# Designing a minibinder against pyridoxamine 5'-phosphate oxidase

The target is pyridoxamine 5'-phosphate oxidase from unclassified Paracoccaceae.

Target sequence: MNISLPKLLDQAWSLLEEGQADGQSPFRLMSLATVDREGQPQARHVVLRGVDRAGENLEFHTDIGSSKCAELQANPQAQLLFWDPDRAIQLRLHARIALRQDAHRDAQWQNVPGPSQIAYGKTPRTGLAIRDAFAYALTPSKSQFMVCSCAVQKLEVLSLKKQHFRAVFQADDRWAGTWLSP

Starting binder sequence: NEEIERQLAEARRALRRLVAEQGVPLSEEEFNRIMDLTEEFLKKGYTVEELREFFEDMLFASS

This is the structural model for those sequences.
């Protein structure tokens, strides 16, 4: 009964921050939807690595050779989808995603644990055909490491507990929010 | 030796949980390859928490 739009927005960002901080959070993995060069929707899971509420920004990391990287380079508009089954809450974010290989990327590479760095150095490069399932090698390579900075433009909350409700927040309304029919 | 075995068991459970909770179709062969790397990293002194991040990146960084 005491749910308000400001409290709901606070909860949404708190869940996102939990996803960054806690590997057991259902928000650690998110679905990323992109559009390829033929206009076809594409989707996959990515790992939430950064949350900056004040900057209205999320981050994830990827290999530069991945299809999502090429797709975002051609069309940076994307959607991020989160689902928490225990709380029955879905977040849907509209974002413009920038691919970074600047000083910020370099700084983030230094924060990637040594074991994780090998994920960014497959030979042959990710997506290339190989002789069999394991005909590839792993050597860490910073040149393959891409930081994806997600500028959040819109955030929709859908709650499916006993009382179903839906709200949308966006920069255009200074994140004040609007209740929607669920 | 005994501590490495304990850490390896903990890391194995973490990978199984990640695979199961996220529905990742990981073959036995792929699972074992990741665990072989995990053992080498543990012997070099990396923590189980660093290895949880390694599992995430191995499974999802290139998708």

All structures here are computed rather than measured, as is every judgment of whether a replacement strengthens, weakens or preserves binding.

## 1. L37H + E50D + F60L

L37H + E50D + F60L ranks lower than the starting binder, which remains the parent sequence. In binder helix 3, F60 lies against target L29, H45 and V47, whereas the smaller leucine misses L29. Nearby, E50D shortens a side chain and loosens its contact with target P113. Position 37 in helix 2 only grazes the target either way. Lost packing is a plausible cost, but no single replacement can be blamed.

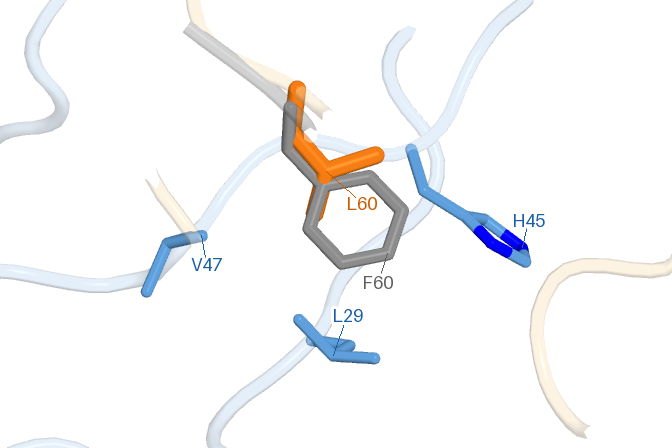
F60L beside target L29, H45 and V47, with the old side chain gray, the new one orange and target residues blue. Throughout, dashed lines are the polar contacts of just the one model drawn; some don't hold up in repeat predictions, and the text doesn't count them.

## 2. M58I

M58I leaves predicted affinity essentially unchanged and is not kept. Both side chains rest against target A119 and L138 from helix 3, suggesting that a branched hydrophobic residue can do methionine's job here.

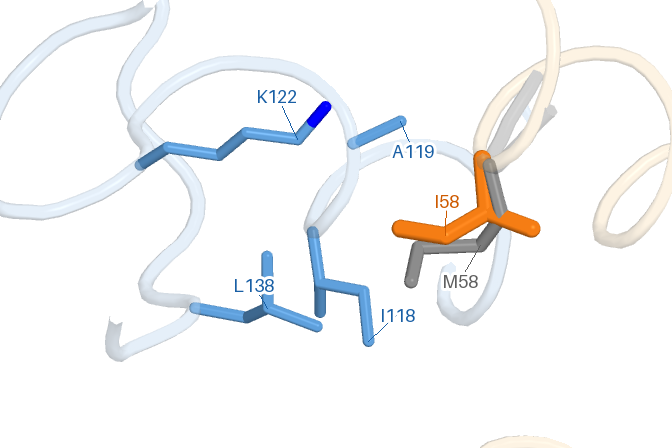
M58I with target I118, A119, K122 and L138.

## 3. D57S

The calculation disfavors D57S, so the parent sequence stands. In helix 3, D57 forms a salt bridge with target R49 and hydrogen bonds to target S116 and Y120. Serine hydrogen bonds to R49 but gives up the charge pairing and the other bonds, which probably explains the drop.

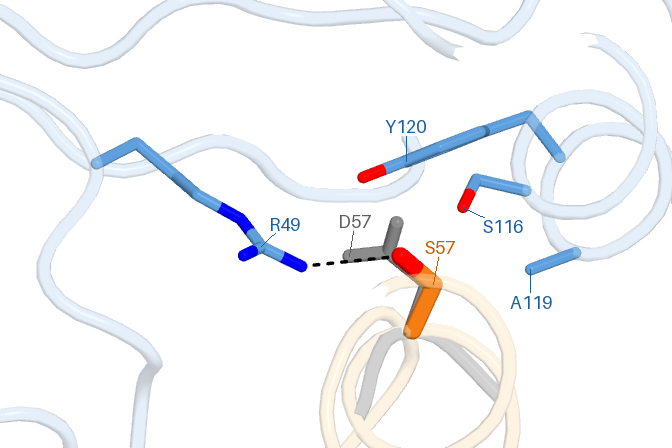
D57S with target R49, S116, A119 and Y120.

## 4. E56K

E56K is predicted to stabilize the complex and enters the parent sequence. In helix 3, E56 forms salt bridges with target R28 and R49. Lysine surrenders these and puts a positive charge near R28, but keeps the packing against target R28 and V47 and hydrogen bonds to the backbone of target G23.

Meanwhile, binder E53 takes over the salt bridges. The binder may therefore gain a hydrogen bond while still satisfying the arginines, something that inspecting the replaced residue alone would miss.

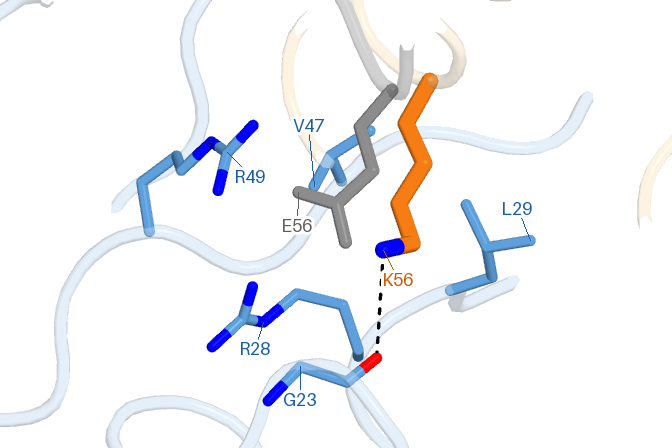
E56K with target G23, R28, V47 and R49.

## 5. L18V

Predicted affinity is lower with L18V, which is discarded. From helix 1, L18 just reaches target L29, and the shorter valine makes no lasting contact. So faint a contact may not be the whole explanation, since valine is also less suited to helices.

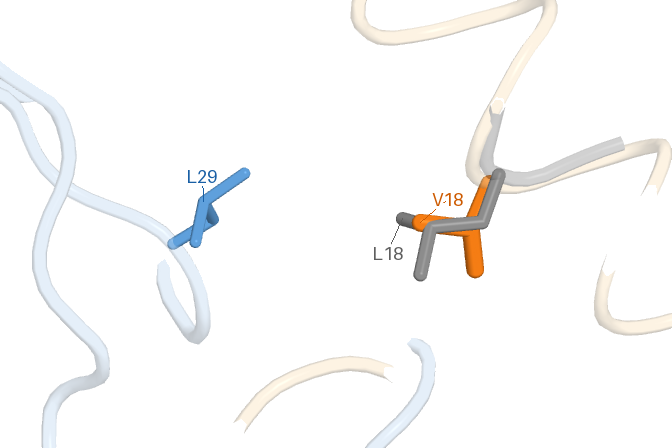
L18V with target L29.

## 6. E30K

E30K ranks level with the parent sequence and is not adopted. In helix 2, E30 has no persistent target partner, and lysine merely brushes target F134 and Y136. Charge seems to matter little at this peripheral site.

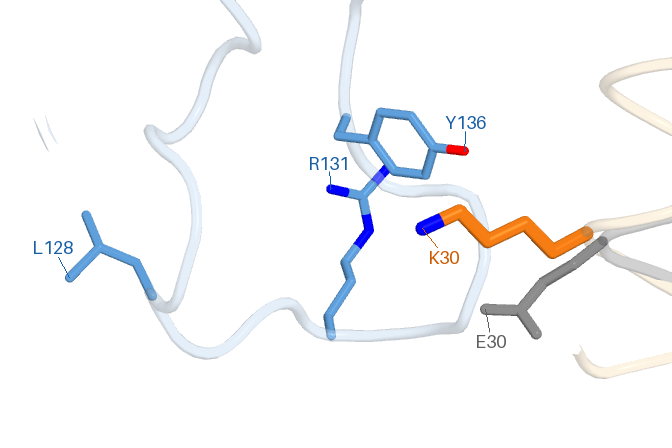
E30K with target L128, R131 and Y136.

## 7. E30A + M58I + S63Q

The calculation neither favors nor disfavors E30A + M58I + S63Q, and the parent sequence stays. Binder A30 meets target F134, while I58 preserves the contact with target A119. At the binder's C terminus, glutamine remains against target R44 but loses the hydrogen bonds that S63 makes to target H45 and K68. Either those bonds are dispensable or gains elsewhere offset them.

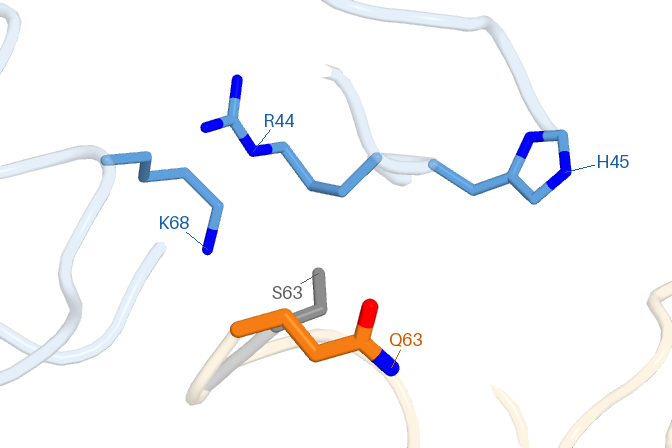
S63Q with target R44, H45 and K68.

## 8. F54Y + K56E + S63L

F54Y + K56E + S63L ranks far lower and is dropped. Back at binder position 56, glutamate reclaims target R28 and R49, while binder E53 loses its salt bridges and the bond to target G23 disappears. In helix 3, Y54 retains target P115 and adds S116, and the terminal L63 loses the bond to target H45. Undoing E56K probably contributes, though the other replacements may deepen the loss.

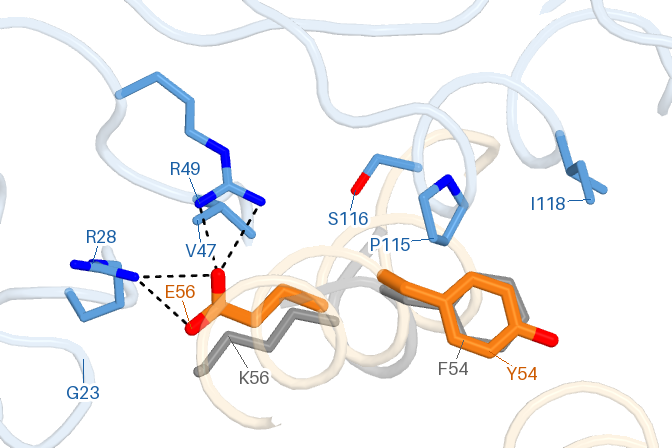
K56E and F54Y with target G23, R28, R49, P115 and S116.

## 9. E29L + K56R + F60I

With E29L + K56R + F60I, predicted affinity holds steady, and nothing is carried forward. Arginine reproduces lysine's contacts, including the bond to target G23, consistent with a preference for a long, basic side chain. Binder I60 covers target L29, H45, V46 and V47, so an aromatic ring may be unnecessary there. The new leucine in helix 2 meets target F134.

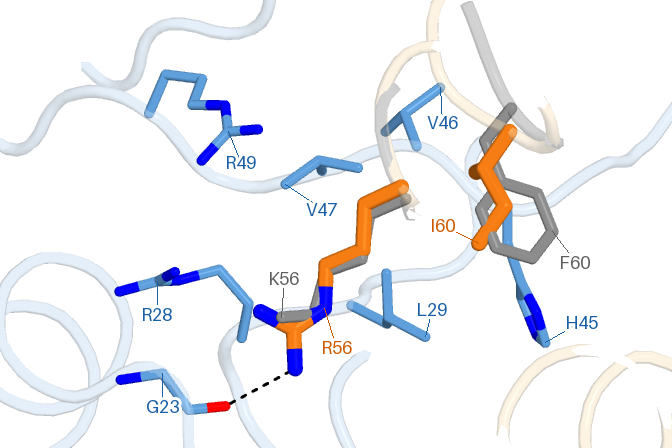
K56R and F60I with target G23, R28, L29, H45 and V47.

## 10. S27Q

S27Q makes no appreciable difference to the ranking and is set aside. Neither side chain in this binder loop engages the target consistently.

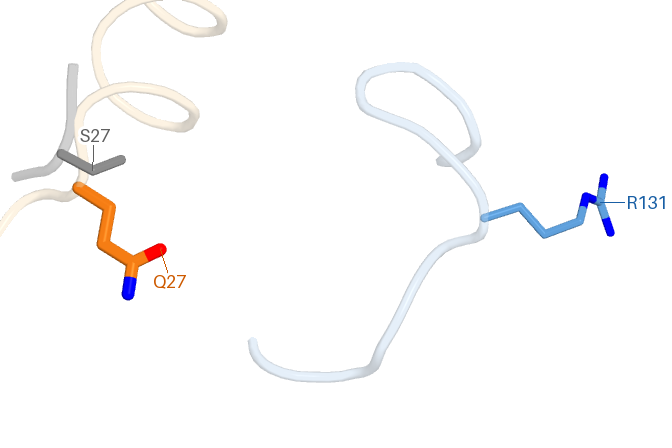
S27Q with target R131.

## 11. E29A

The E29A variant ranks alongside the parent sequence, which is retained. Binder E29 in helix 2 has no lasting target contact to lose, and alanine creates none.

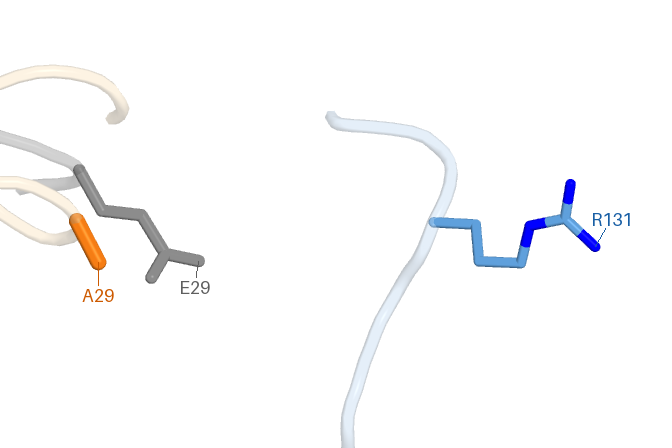
E29A with target R131.

## 12. E29Q + E30A + S63Q

E29Q + E30A + S63Q is predicted to leave the complex about as stable, and is not kept. Binder Q29 settles against target F134, which A30 skims. Q63 again keeps target R44 but loses the terminal hydrogen bonds. As in variants 7 and 9, added contact with F134 comes without a net gain.

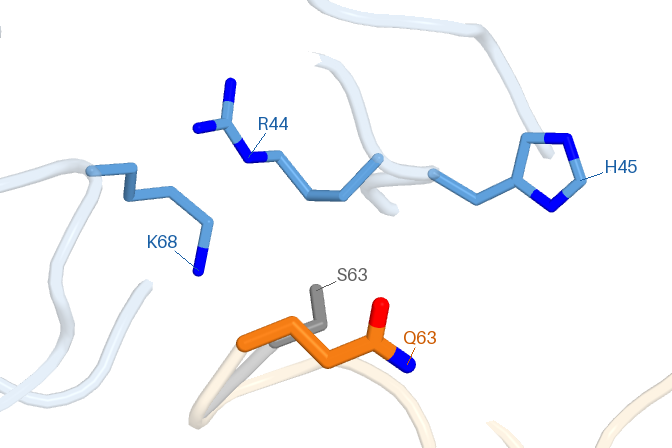
S63Q with target R44, H45 and K68.

## 13. Q22Y

Q22Y is favored by the calculation and joins E56K in the parent sequence. From helix 1, glutamine touches target L29 and hydrogen bonds to target H45, whereas tyrosine lies against both. Its broad ring probably covers this patch, which binder F60 also uses, well enough to outweigh the lost hydrogen bond.

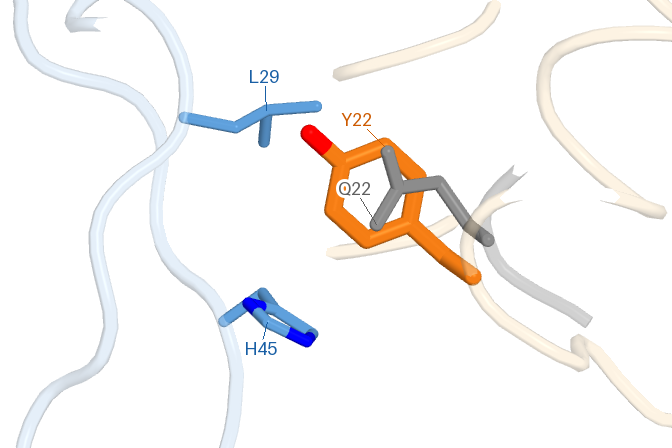
Q22Y with target L29 and H45.

## 14. E53N + M58L + S63D

E53N + M58L + S63D is predicted to destabilize the complex greatly, so the parent sequence stands. In helix 3, neutral N53 offers only a hydrogen bond to target R28 in place of salt bridges with R28 and R49. Binder L58 leaves target I118 and A119, while its backbone bonds to target K122. The new terminal aspartate loses target R44 and H45. Lost charge pairing and lost packing could both contribute.

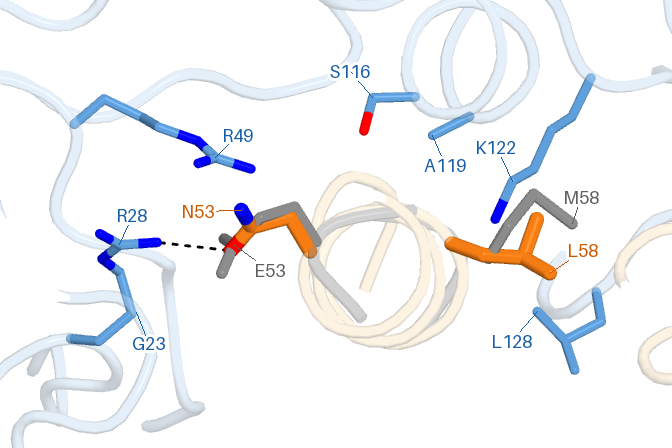
E53N and M58L with target R28, R49, A119 and K122.

## 15. E5A + A11L + R33D

Predicted affinity is higher for E5A + A11L + R33D, which becomes the parent sequence. Positions 5 and 11 in helix 1 make no sustained target contact before or after. In helix 2, R33D removes only glancing contacts with target F134, Y136 and L138. The contacts do not explain the gain, though an effect on the binder's own fold is possible.

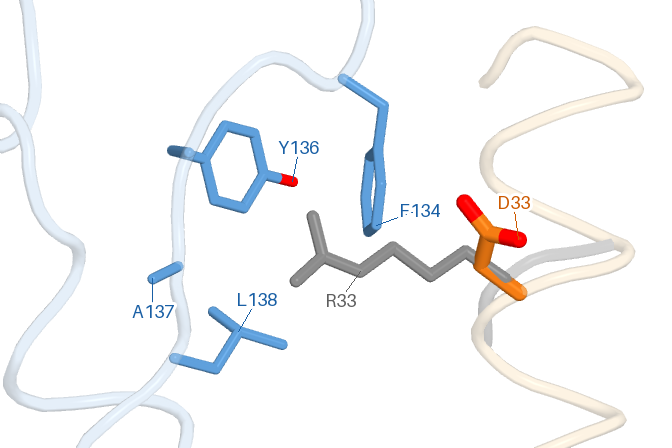
R33D with target F134, Y136 and L138.

## 16. D33L + F41Y + E53Q

D33L + F41Y + E53Q is strongly disfavored by the calculation and is discarded. Binder Q53 hydrogen bonds to target R28 and still touches R49, but cannot form salt bridges. In helix 2, Y41 keeps target P115 but loses I118, and position 33 stays out of contact. Together with variant 14, this suggests that the charge of E53 matters, although neither variant isolates it.

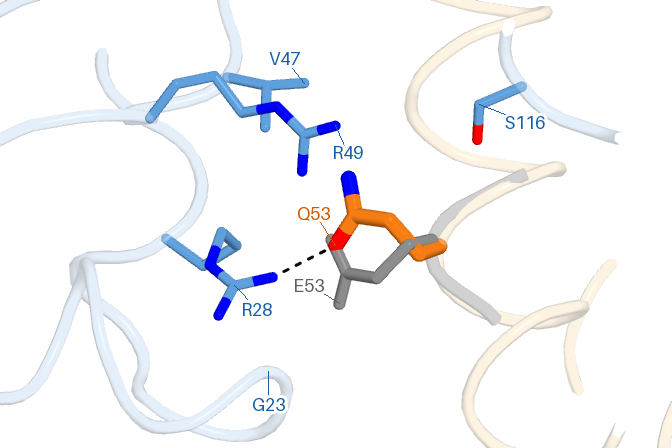
E53Q with target R28, R49 and S116.

## What the target wants from a binder

The best design carries E5A + A11L + Q22Y + R33D + E56K. It ranks far higher than the starting binder, and its interface is predicted with confidence.

Final sequence: NEEIARQLAELRRALRRLVAEYGVPLSEEEFNDIMDLTEEFLKKGYTVEELREFFKDMLFASS

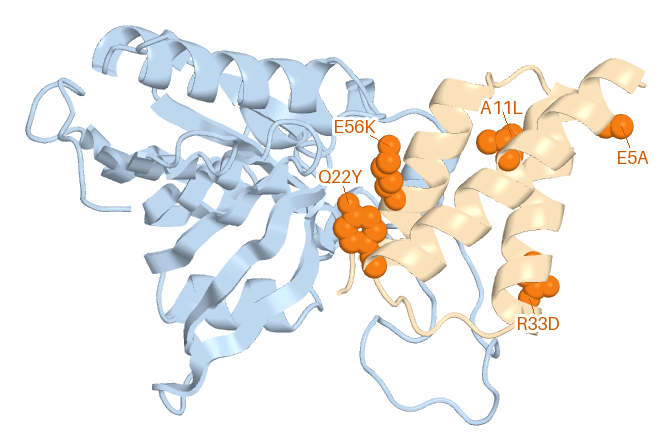
The final complex, with the target pale blue, the binder pale orange and side chains that differ from the start as orange spheres.

The predictions favor a particular arrangement of charges on binder helix 3. Acidic E53 pairs with target R28 and R49, and D57 engages target R49 and S116. Position 56 is best given lysine, or apparently arginine, to reach the backbone of target G23.

Around these charges, the predictions favor aromatic or hydrophobic side chains. Binder Y22 and F60 cover target L29 and H45, with leucine preferred to valine at binder position 18. Binder F41, Y46, L51 and F54 gather around target P115, and binder M58, where isoleucine is tolerated, meets target I118 and A119. In the binder's tail, the backbone of A61 bonds to target T62, D63 and K68.

The calculations argue against serine at binder position 57 and glutamate at 56. Less directly, they warn against neutralizing E53 or thinning the packing at 41, 58 and 60. The replacements tried at binder positions 27, 29 and 30 offer little predicted benefit.